A lone tyrosine, flanked by histidine and serine on a strand, marked the binding site on the target, a zinc ribbon domain-containing protein from Chloroflexota. The binder was an antibody Fv. All structures and binding effects were computed, not measured, and could be mistaken.

Target: MMHIRCQRCGWSFTLSQEAVAAALEEVEAQKARHYSLECPHCRKVIKVPVQELRRHRPLSPQPESPPETQDSQE

Starting binder: VH: EVQLVESGGGLVQPGGSLRLSCAASGFDTSRYYMHWVRKAPGKGLEWVARINSRTGSTRYADSVKGRFTISADTSKNTAYLQMNSLRAEDTAVYYCSRSMPGYILALDYWGQGTLVTVSS VL: DIQMTQSPSSLSASVGDRVTITCRASQDIDDNLAWYQEKPGKAPKLLIYSANTLESGVPSRFSGSRSGTDFTLTISSLQPEDFATYYCQQYDSSPLTFGQGTKVEIK

Predicted starting complex, target first:
């Protein structure tokens, strides 16, 4: 699980292990420096650095699935 | 070579419906956000909608919410815009464009556009 | 929604001129700003993203800068192919929004 806090509205949410693995696959395939996602509360685009995704990389293979968010309130 | 080809534009009466298609080649749409942007006569660019083709997640401009639906069929490498309850102010050239997941949401490739005219 | 106020609406310039176009965001958008060029009968073309990063293949006479919520596109020495309409666009949050455009015309 990767914890993210929106810098615009303060909303906290998490990326599942599956979402982190899918995001890493995409950014590494594209050689991107960031993965962009929208805050589920205020729609601000949040840039997650690739190195942050790597710190949360799961050890086991993931089923192919789309990145998703799980809402949590701080 | 990246290409986006829009089709399905035409003349339609107010209250009518139209479905636009955006056929993509040179990249896999499942790895990108796909967008629709329109330009009305004598006006500037207006973003309409986007879809994450992998997840199905969508966003819309307020001016089209409830009337327009963006969708994607990754097996055909194609995005769609279903336009219902059309109004005269929806008259525009409609462009398909992309941005990448995990990257800046700037629009790096655009199609040539398809004209939609809503007129009595 | 974030409004993008672009100025001027149009300008006349000669080949070789330095051209500056500005865009102001109604709230902080970080560096989440792009510039596009539109020529008659053609789709827009991405010039600059992240406020100041040139897209691949874009001539170095184009540059972008940011000061707070004020963004600037500069063409250091205008060329005949640069007569076009230019748009800024924020991608900090949905809905994505464009400035109203700046038409650069031959003097």
């Amino acid at each position: 699980m990767m914890h993210i806090r929106c810098q615009r509205c303060g909303w906290s949410f998490t990326l599942s292990q599956e979402a982190v693995a899918a995001a890493l696959e995409e950014v590494e395939a594209q050689k991107a420096r960031h993965y962009s996602l929208e805050c589920p509360h205020c729609r601000k685009v949040i840039k997650v650095p690739v190195q942050e995704l790597r710190r949360h990389r799961p050890l086991s293979p993931q089923p192919e699935s789309p990145p998703e968010t799980q809402d949590s309130q701080e | 070579e990246v290409q986006l080809v829009e089709s399905g534009g035409g003349l339609v009466q107010p209250g009518g419906s139209l479905r636009l298609s955006c056929a993509a080649s040179g990249f896999d749409t499942s790895r990108y956000y796909m967008h629709w942007v329109r330009k009305a006569p004598g006006k500037g660019l207006e973003w309409v909608a986007r879809i994450n083709s992998r997840t199905g997640s969508t966003r819309y401009a307020d001016s089209v919410k409830g009337r327009f639906t963006i969708s994607a069929d990754t097996s055909k490498n194609t995005a769609y815009l279903q336009m219902n309850s059309l109004r005269a102010e929806d008259t525009a050239v409609y462009y398909c464009s992309r941005s990448m997941p995990g990257y800046i949401l700037a629009l790096d490739y655009w199609g040539q556009g398809t004209l939609v005219t809503v007129s009595s | 929604d974030i409004q993008m106020t672009q100025s001027p609406s149009s300008l006349s310039a000669s080949v070789g001129d330095r051209v500056t176009i500005t865009c102001r965001a109604s709230q902080d958008i970080d560096d989440n700003l792009a510039w596009y060029q539109e020529k008659p009968g053609k789709a827009p073309k991405l010039l600059i993203y992240s406020a100041n990063t040139l897209e691949s293949g874009v001539p170095s006479r184009f540059s972008g800068s940011r000061s707070g919520t004020d963004f600037t596109l500069t063409i250091s020495s205008l060329q005949p192919e640069d007569f076009a309409t230019y748009y800024c666009q924020q991608y900090d949050s949905s809905p994505l929004t464009f400035g109203q455009g700046t038409k650069v015309e031959i003097k």

Numbering runs sequentially along each chain. Binder residues carry HC (heavy chain) or LC (light chain); unmarked residues are the target's. Each trial mutated the best design so far, the incumbent.

## Trial 1

HC R31Y replaced an arginine that grazed E26; HC N52K and HC L107T replaced residues without steady contacts. With these introduced, predicted binding improved greatly, and the variant became the incumbent. HC Y31 lay against E26 and A29, its backbone hydrogen-bonding to Q30, while HC K52 hydrogen-bonded to Y35 and HC R54 gained a salt bridge to E25. Better coverage of the target's helix probably helped, though no mutation was isolated.

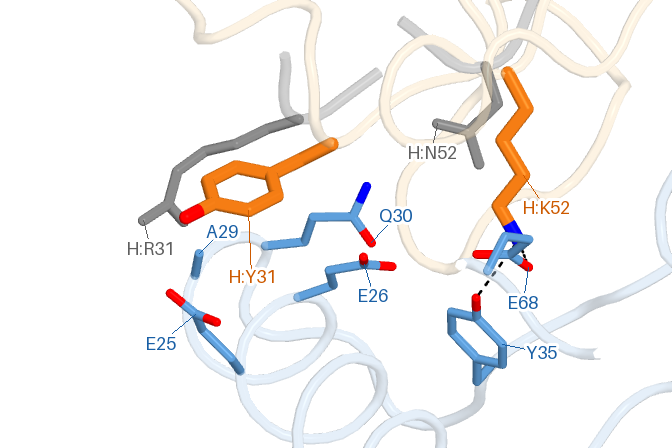
HC R31Y and HC N52K near E26, A29, Q30 and Y35, with old side chains gray, new ones orange and target residues blue. In every panel, a dashed line is a polar contact in that particular model; the text follows the consensus of the predictions, so the two can differ.

## Trial 2

HC R54K, HC P101H and HC G102S altered, respectively, the E25 salt bridge, packing against Q30, and a glycine whose backbone hydrogen-bonded to Q30 and S36. This sequence was predicted to bind more loosely. The salt bridge survived and the serine added hydrogen bonds, but the histidine only brushed Q30 and HC K52 released Y35. Those losses may have outweighed the gains.

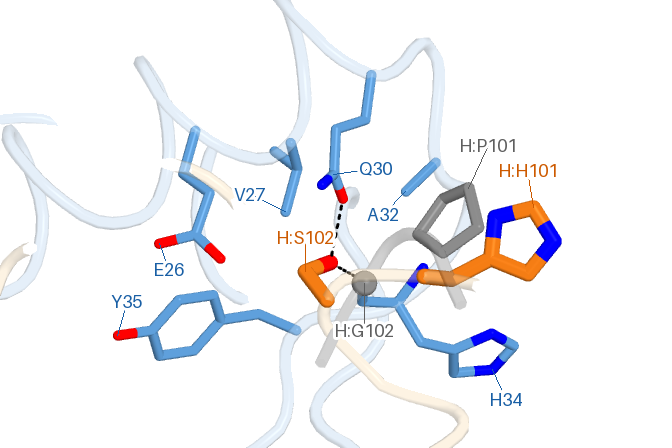
HC G102S and HC P101H near Q30, A32 and H34.

## Trial 3

The binder was changed by HC K52S at the Y35 hydrogen bond, HC Y103S where the ring rested on S36, and HC I104L at a position without steady contact. Severe predicted impairment followed. No reliable pose emerged; the short serines perhaps left the strand poorly supported.

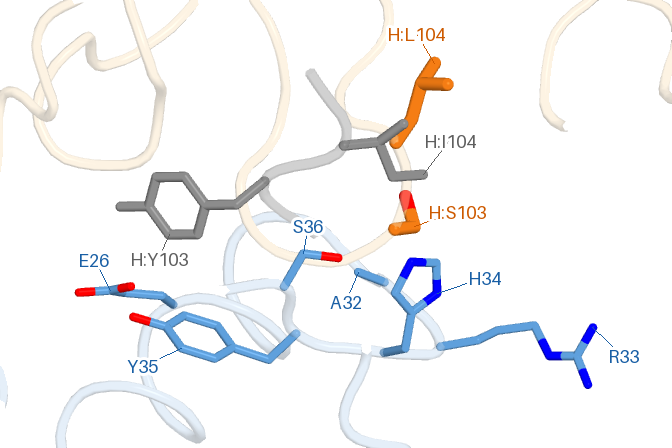
HC Y103S and HC I104L on the incumbent's pose, near H34, Y35 and S36.

## Trial 4

HC Y32E replaced a ring against Q30, LC S93P a serine against R43, and LC S94N a serine grazing E38 and R43. Their predicted effect was to weaken binding sharply. The complex could not be modelled confidently, but glutamate near an acidic helix and proline's backbone restraint were plausible liabilities.

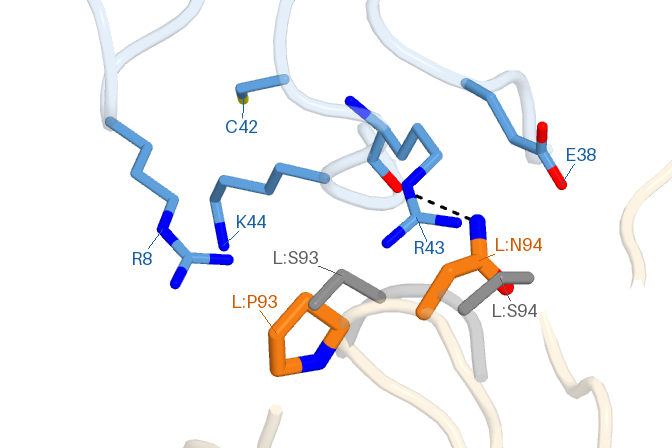
LC S93P and LC S94N near E38 and R43.

## Trial 5

HC Y103S, on S36, returned with LC D30S at a salt bridge to K44 and LC S94F at the light touch on E38 and R43. Together they probably impaired binding. HC S103 still met S36 and LC F94 packed against E38 and V45, but LC S30 made no steady contact. New packing apparently failed to repay the lost charge pair and tyrosine ring.

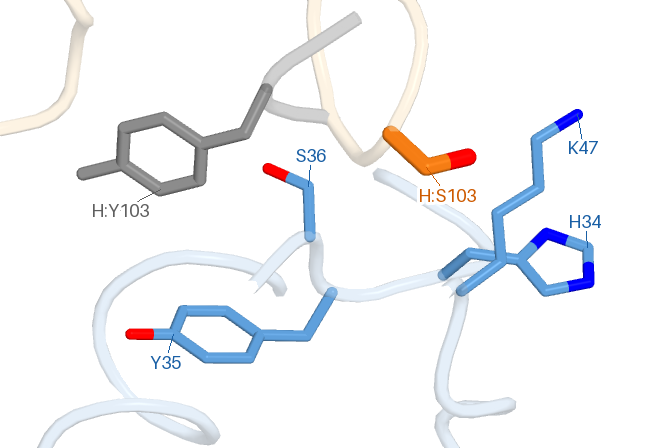
HC Y103S near H34, S36 and K47, with the incumbent laid onto the new pose.

## Trial 6

This mutant combined HC Y103Q, on S36, with LC D31W and LC D92Y, whose aspartates had paired with K47 and with R8 and K44, respectively. Predicted binding was greatly diminished. No dependable pose remained; bulky neutral rings probably suited this basic patch poorly.

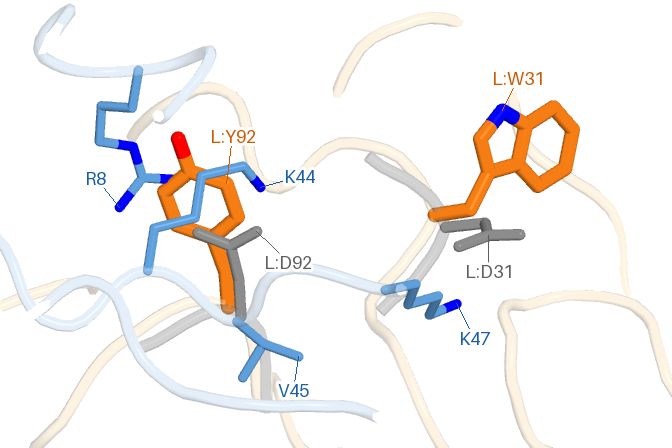
LC D92Y and LC D31W on the incumbent's pose, near R8, K44 and K47.

## Trial 7

HC Y31F changed the ring on E26 and A29, HC R59A removed a salt bridge to E38, and HC G102R replaced the glycine bonded to Q30 and S36. With these introduced, predicted binding weakened greatly. Phenylalanine still lay on the helix, but HC A59 only grazed R43 and HC R102 lost the backbone hydrogen bonds, making those substitutions the likelier causes.

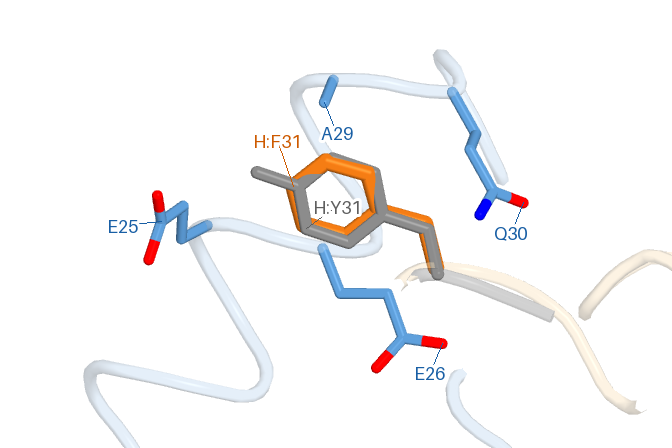
HC Y31F near E25, E26, A29 and Q30.

## Trial 8

HC Y31R withdrew the ring from E26 and A29, HC T107L reverted a noncontacting position, and LC D30Y removed the partner of K44. This sequence was predicted to bind far more loosely. Its placement was uncertain, perhaps because both helix and basic patch lost support.

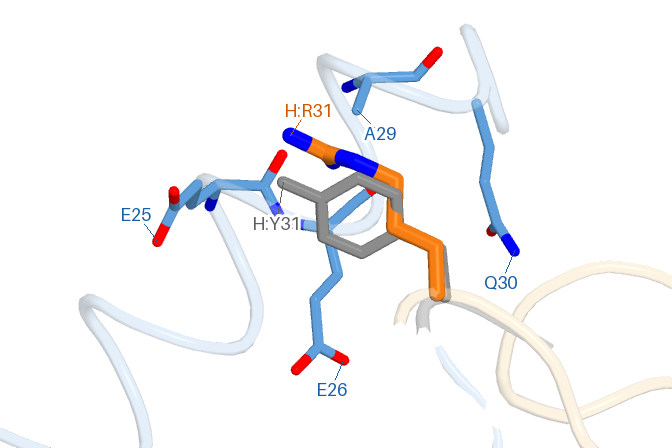
HC Y31R on the incumbent's pose, near E26, A29 and Q30.

## Trial 9

The binder was changed by HC S99P, at a noncontacting position, and LC D92G, whose aspartate paired with R8 and K44. Predicted enhancement followed, making this the incumbent. LC G92 lost those salt bridges but kept a backbone hydrogen bond to V45. HC P101 gained A32, HC G102 bonded to H34, and HC I104 met S36, suggesting that the new proline favorably shaped CDR-H3.

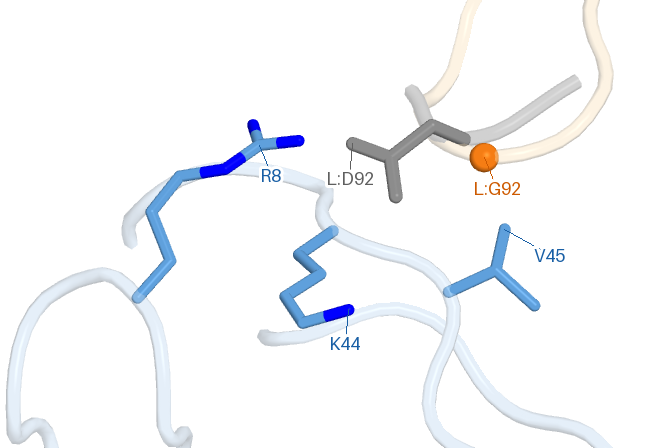
LC D92G near R8, K44 and V45.

## Trial 10

HC R59L and LC D30L removed salt bridges to E38 and K44, while HC G102K replaced the glycine bonded to Q30, H34 and S36. Their predicted effect was to weaken binding severely. No trustworthy pose resulted; lost charge pairing and crowding at the strand could each have contributed.

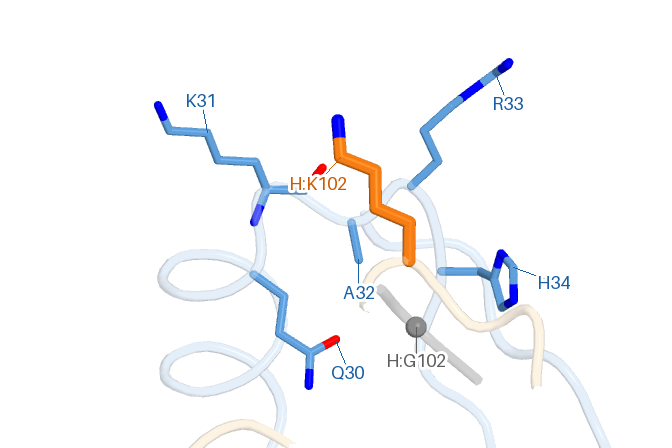
HC G102K on the incumbent's pose, near Q30, A32 and H34.

## Trial 11

HC S53A altered a noncontacting serine, and LC G92D the glycine whose backbone held V45. The pair probably impaired binding. Salt bridges to R8 and K44 returned, but HC K52 lost Y35, HC P101 lost A32 and HC G102 lost H34. Rearrangement of the heavy chain contacts may have offset the restored charge.

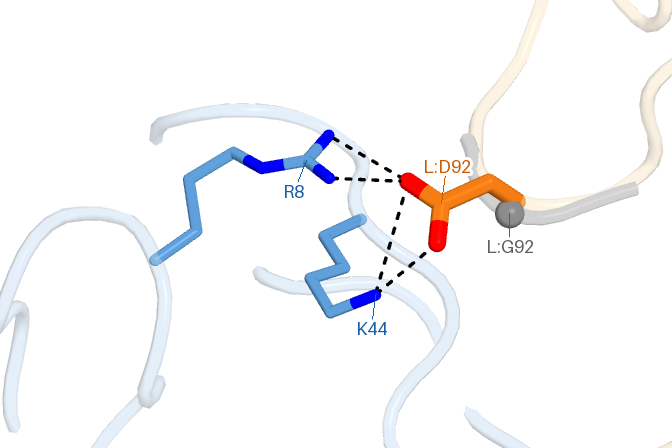
LC G92D near R8 and K44.

## Trial 12

This mutant carried HC Y32H, at the ring against Q30, and LC N32W, at a hydrogen bond to K47. Predicted binding was greatly diminished. Histidine still met Q30 and tryptophan packed against V45 and K47, but the hydrogen bond vanished, as did CDR-H3 contacts to A32 and H34. The bulky indole may have shifted the fit.

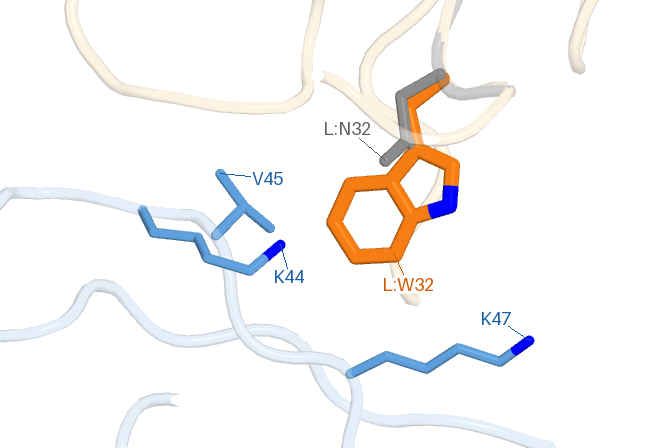
LC N32W near K44, V45 and K47.

## Trial 13

HC Y31R removed the ring on E25, E26 and A29; HC G102A and LC G92V replaced glycines whose backbones held Q30, H34 and S36, and V45, respectively. With these introduced, predicted binding weakened greatly. No credible pose was found; besides the missing ring, even small side chains may have strained the loops.

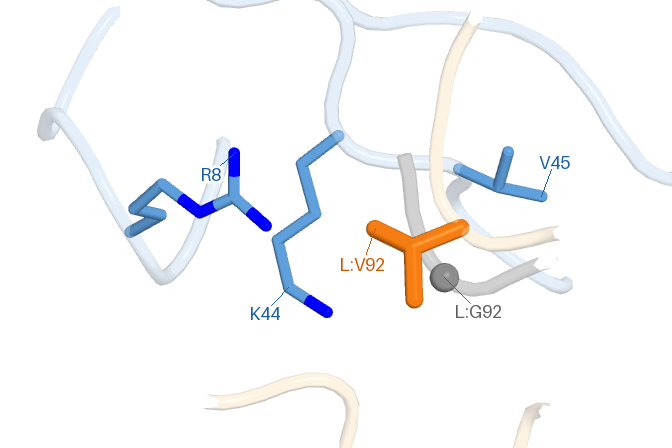
LC G92V on the incumbent's pose, near R8, K44 and V45.

## Trial 14

LC G92D, at the V45 backbone bond, returned with HC A106L and LC L96Q, both at noncontacting positions. This sequence was predicted to bind more tightly and became the incumbent. LC D92 again paired with R8 and K44, LC D30 gained R8, and HC Y103 replaced LC N32 in hydrogen-bonding to K47. Given trial 11, the aspartate's value seemed to depend on its companions, which touched nothing steadily but may have adjusted loop packing.

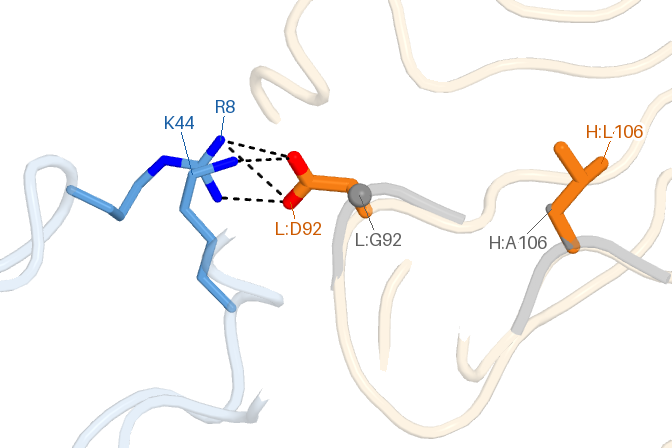
LC G92D and HC A106L, with R8 and K44.

## Trial 15

The binder was changed by HC R50K at a salt bridge to E38, HC G102H at the backbone bonds to Q30, H34 and S36, and HC L105R at the packing against V45. Severe predicted impairment followed. HC K50 and HC R105 both paired with E38, and histidine added contacts to A32 and H34. However, V45 lost its leucine partner and Y35 its hydrogen bond, which the additions apparently could not repay.

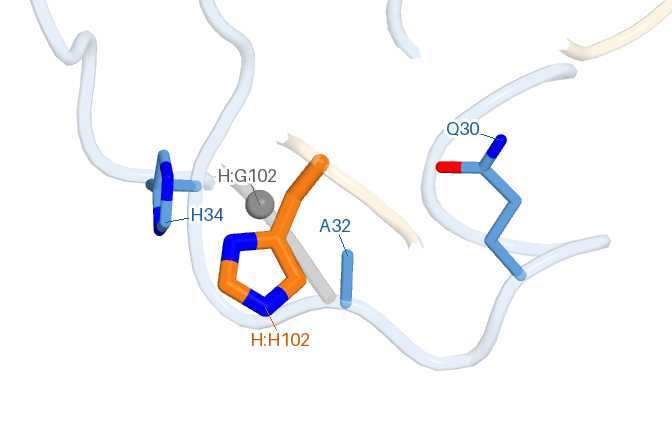
HC G102H near Q30, A32 and H34.

## Trial 16

LC N32Q replaced a residue grazing K44 and K47, and LC S93Y one brushing R8 and R43 through V45. Their predicted effect was to leave binding about as it was, so the incumbent stayed. Glutamine hydrogen-bonded to K47; tyrosine hydrogen-bonded to R8 and packed against C42 and K44. The contacts did not explain why nothing was gained.

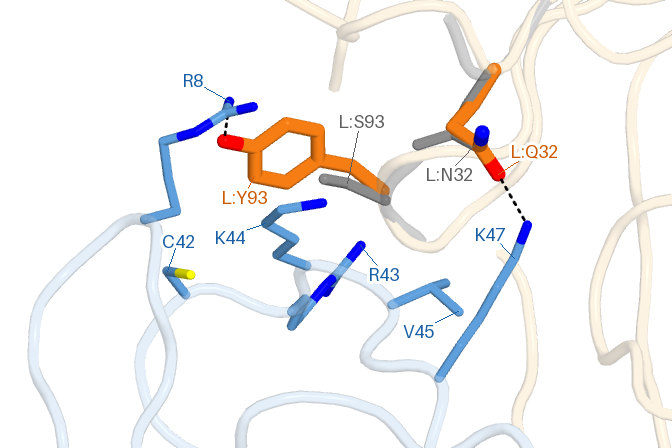
LC S93Y and LC N32Q near R8, C42, K44 and K47.

## What the target wanted

The best design came from trial 14, with predicted binding far above the start. It retained HC R31Y, HC N52K, HC S99P, HC A106L, HC L107T and LC L96Q.

Final binder: VH: EVQLVESGGGLVQPGGSLRLSCAASGFDTSYYYMHWVRKAPGKGLEWVARIKSRTGSTRYADSVKGRFTISADTSKNTAYLQMNSLRAEDTAVYYCSRPMPGYILLTDYWGQGTLVTVSS VL: DIQMTQSPSSLSASVGDRVTITCRASQDIDDNLAWYQEKPGKAPKLLIYSANTLESGVPSRFSGSRSGTDFTLTISSLQPEDFATYYCQQYDSSPQTFGQGTKVEIK

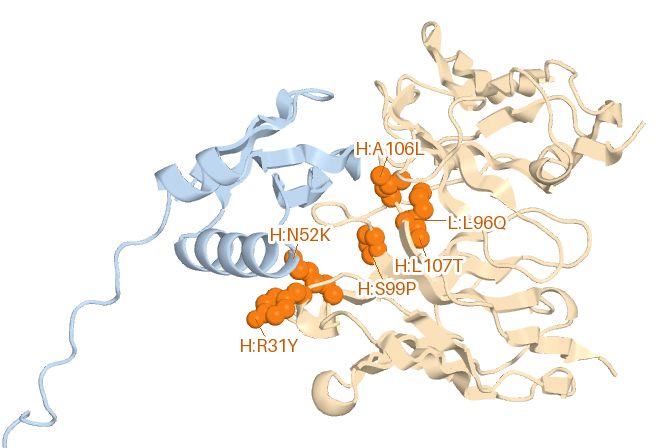
The final complex, with target pale blue, binder pale orange and side chains differing from the start as orange spheres.

The predictions favored aromatic HC Y31 and HC Y32 on the helix around A29 and Q30, and basic HC K52, HC R54 and HC R50 facing E26, E25 and E38. Along the strands, they favored HC G102 for backbone hydrogen bonding, HC Y103 against H34 and K47, and hydrophobic HC I104 and HC L105 against L37 and V45. The basic patch at R8 and K44 suited acidic LC D30 and LC D92, although glycine also served at the latter.

Although mutations were always tested in combination, the predictions argued against any side chain at HC 102, loss of the HC 31 ring or LC 30 charge, and bulky rings at LC 31, LC 32 or LC 92. Extra contacts alone did not ensure better predicted binding.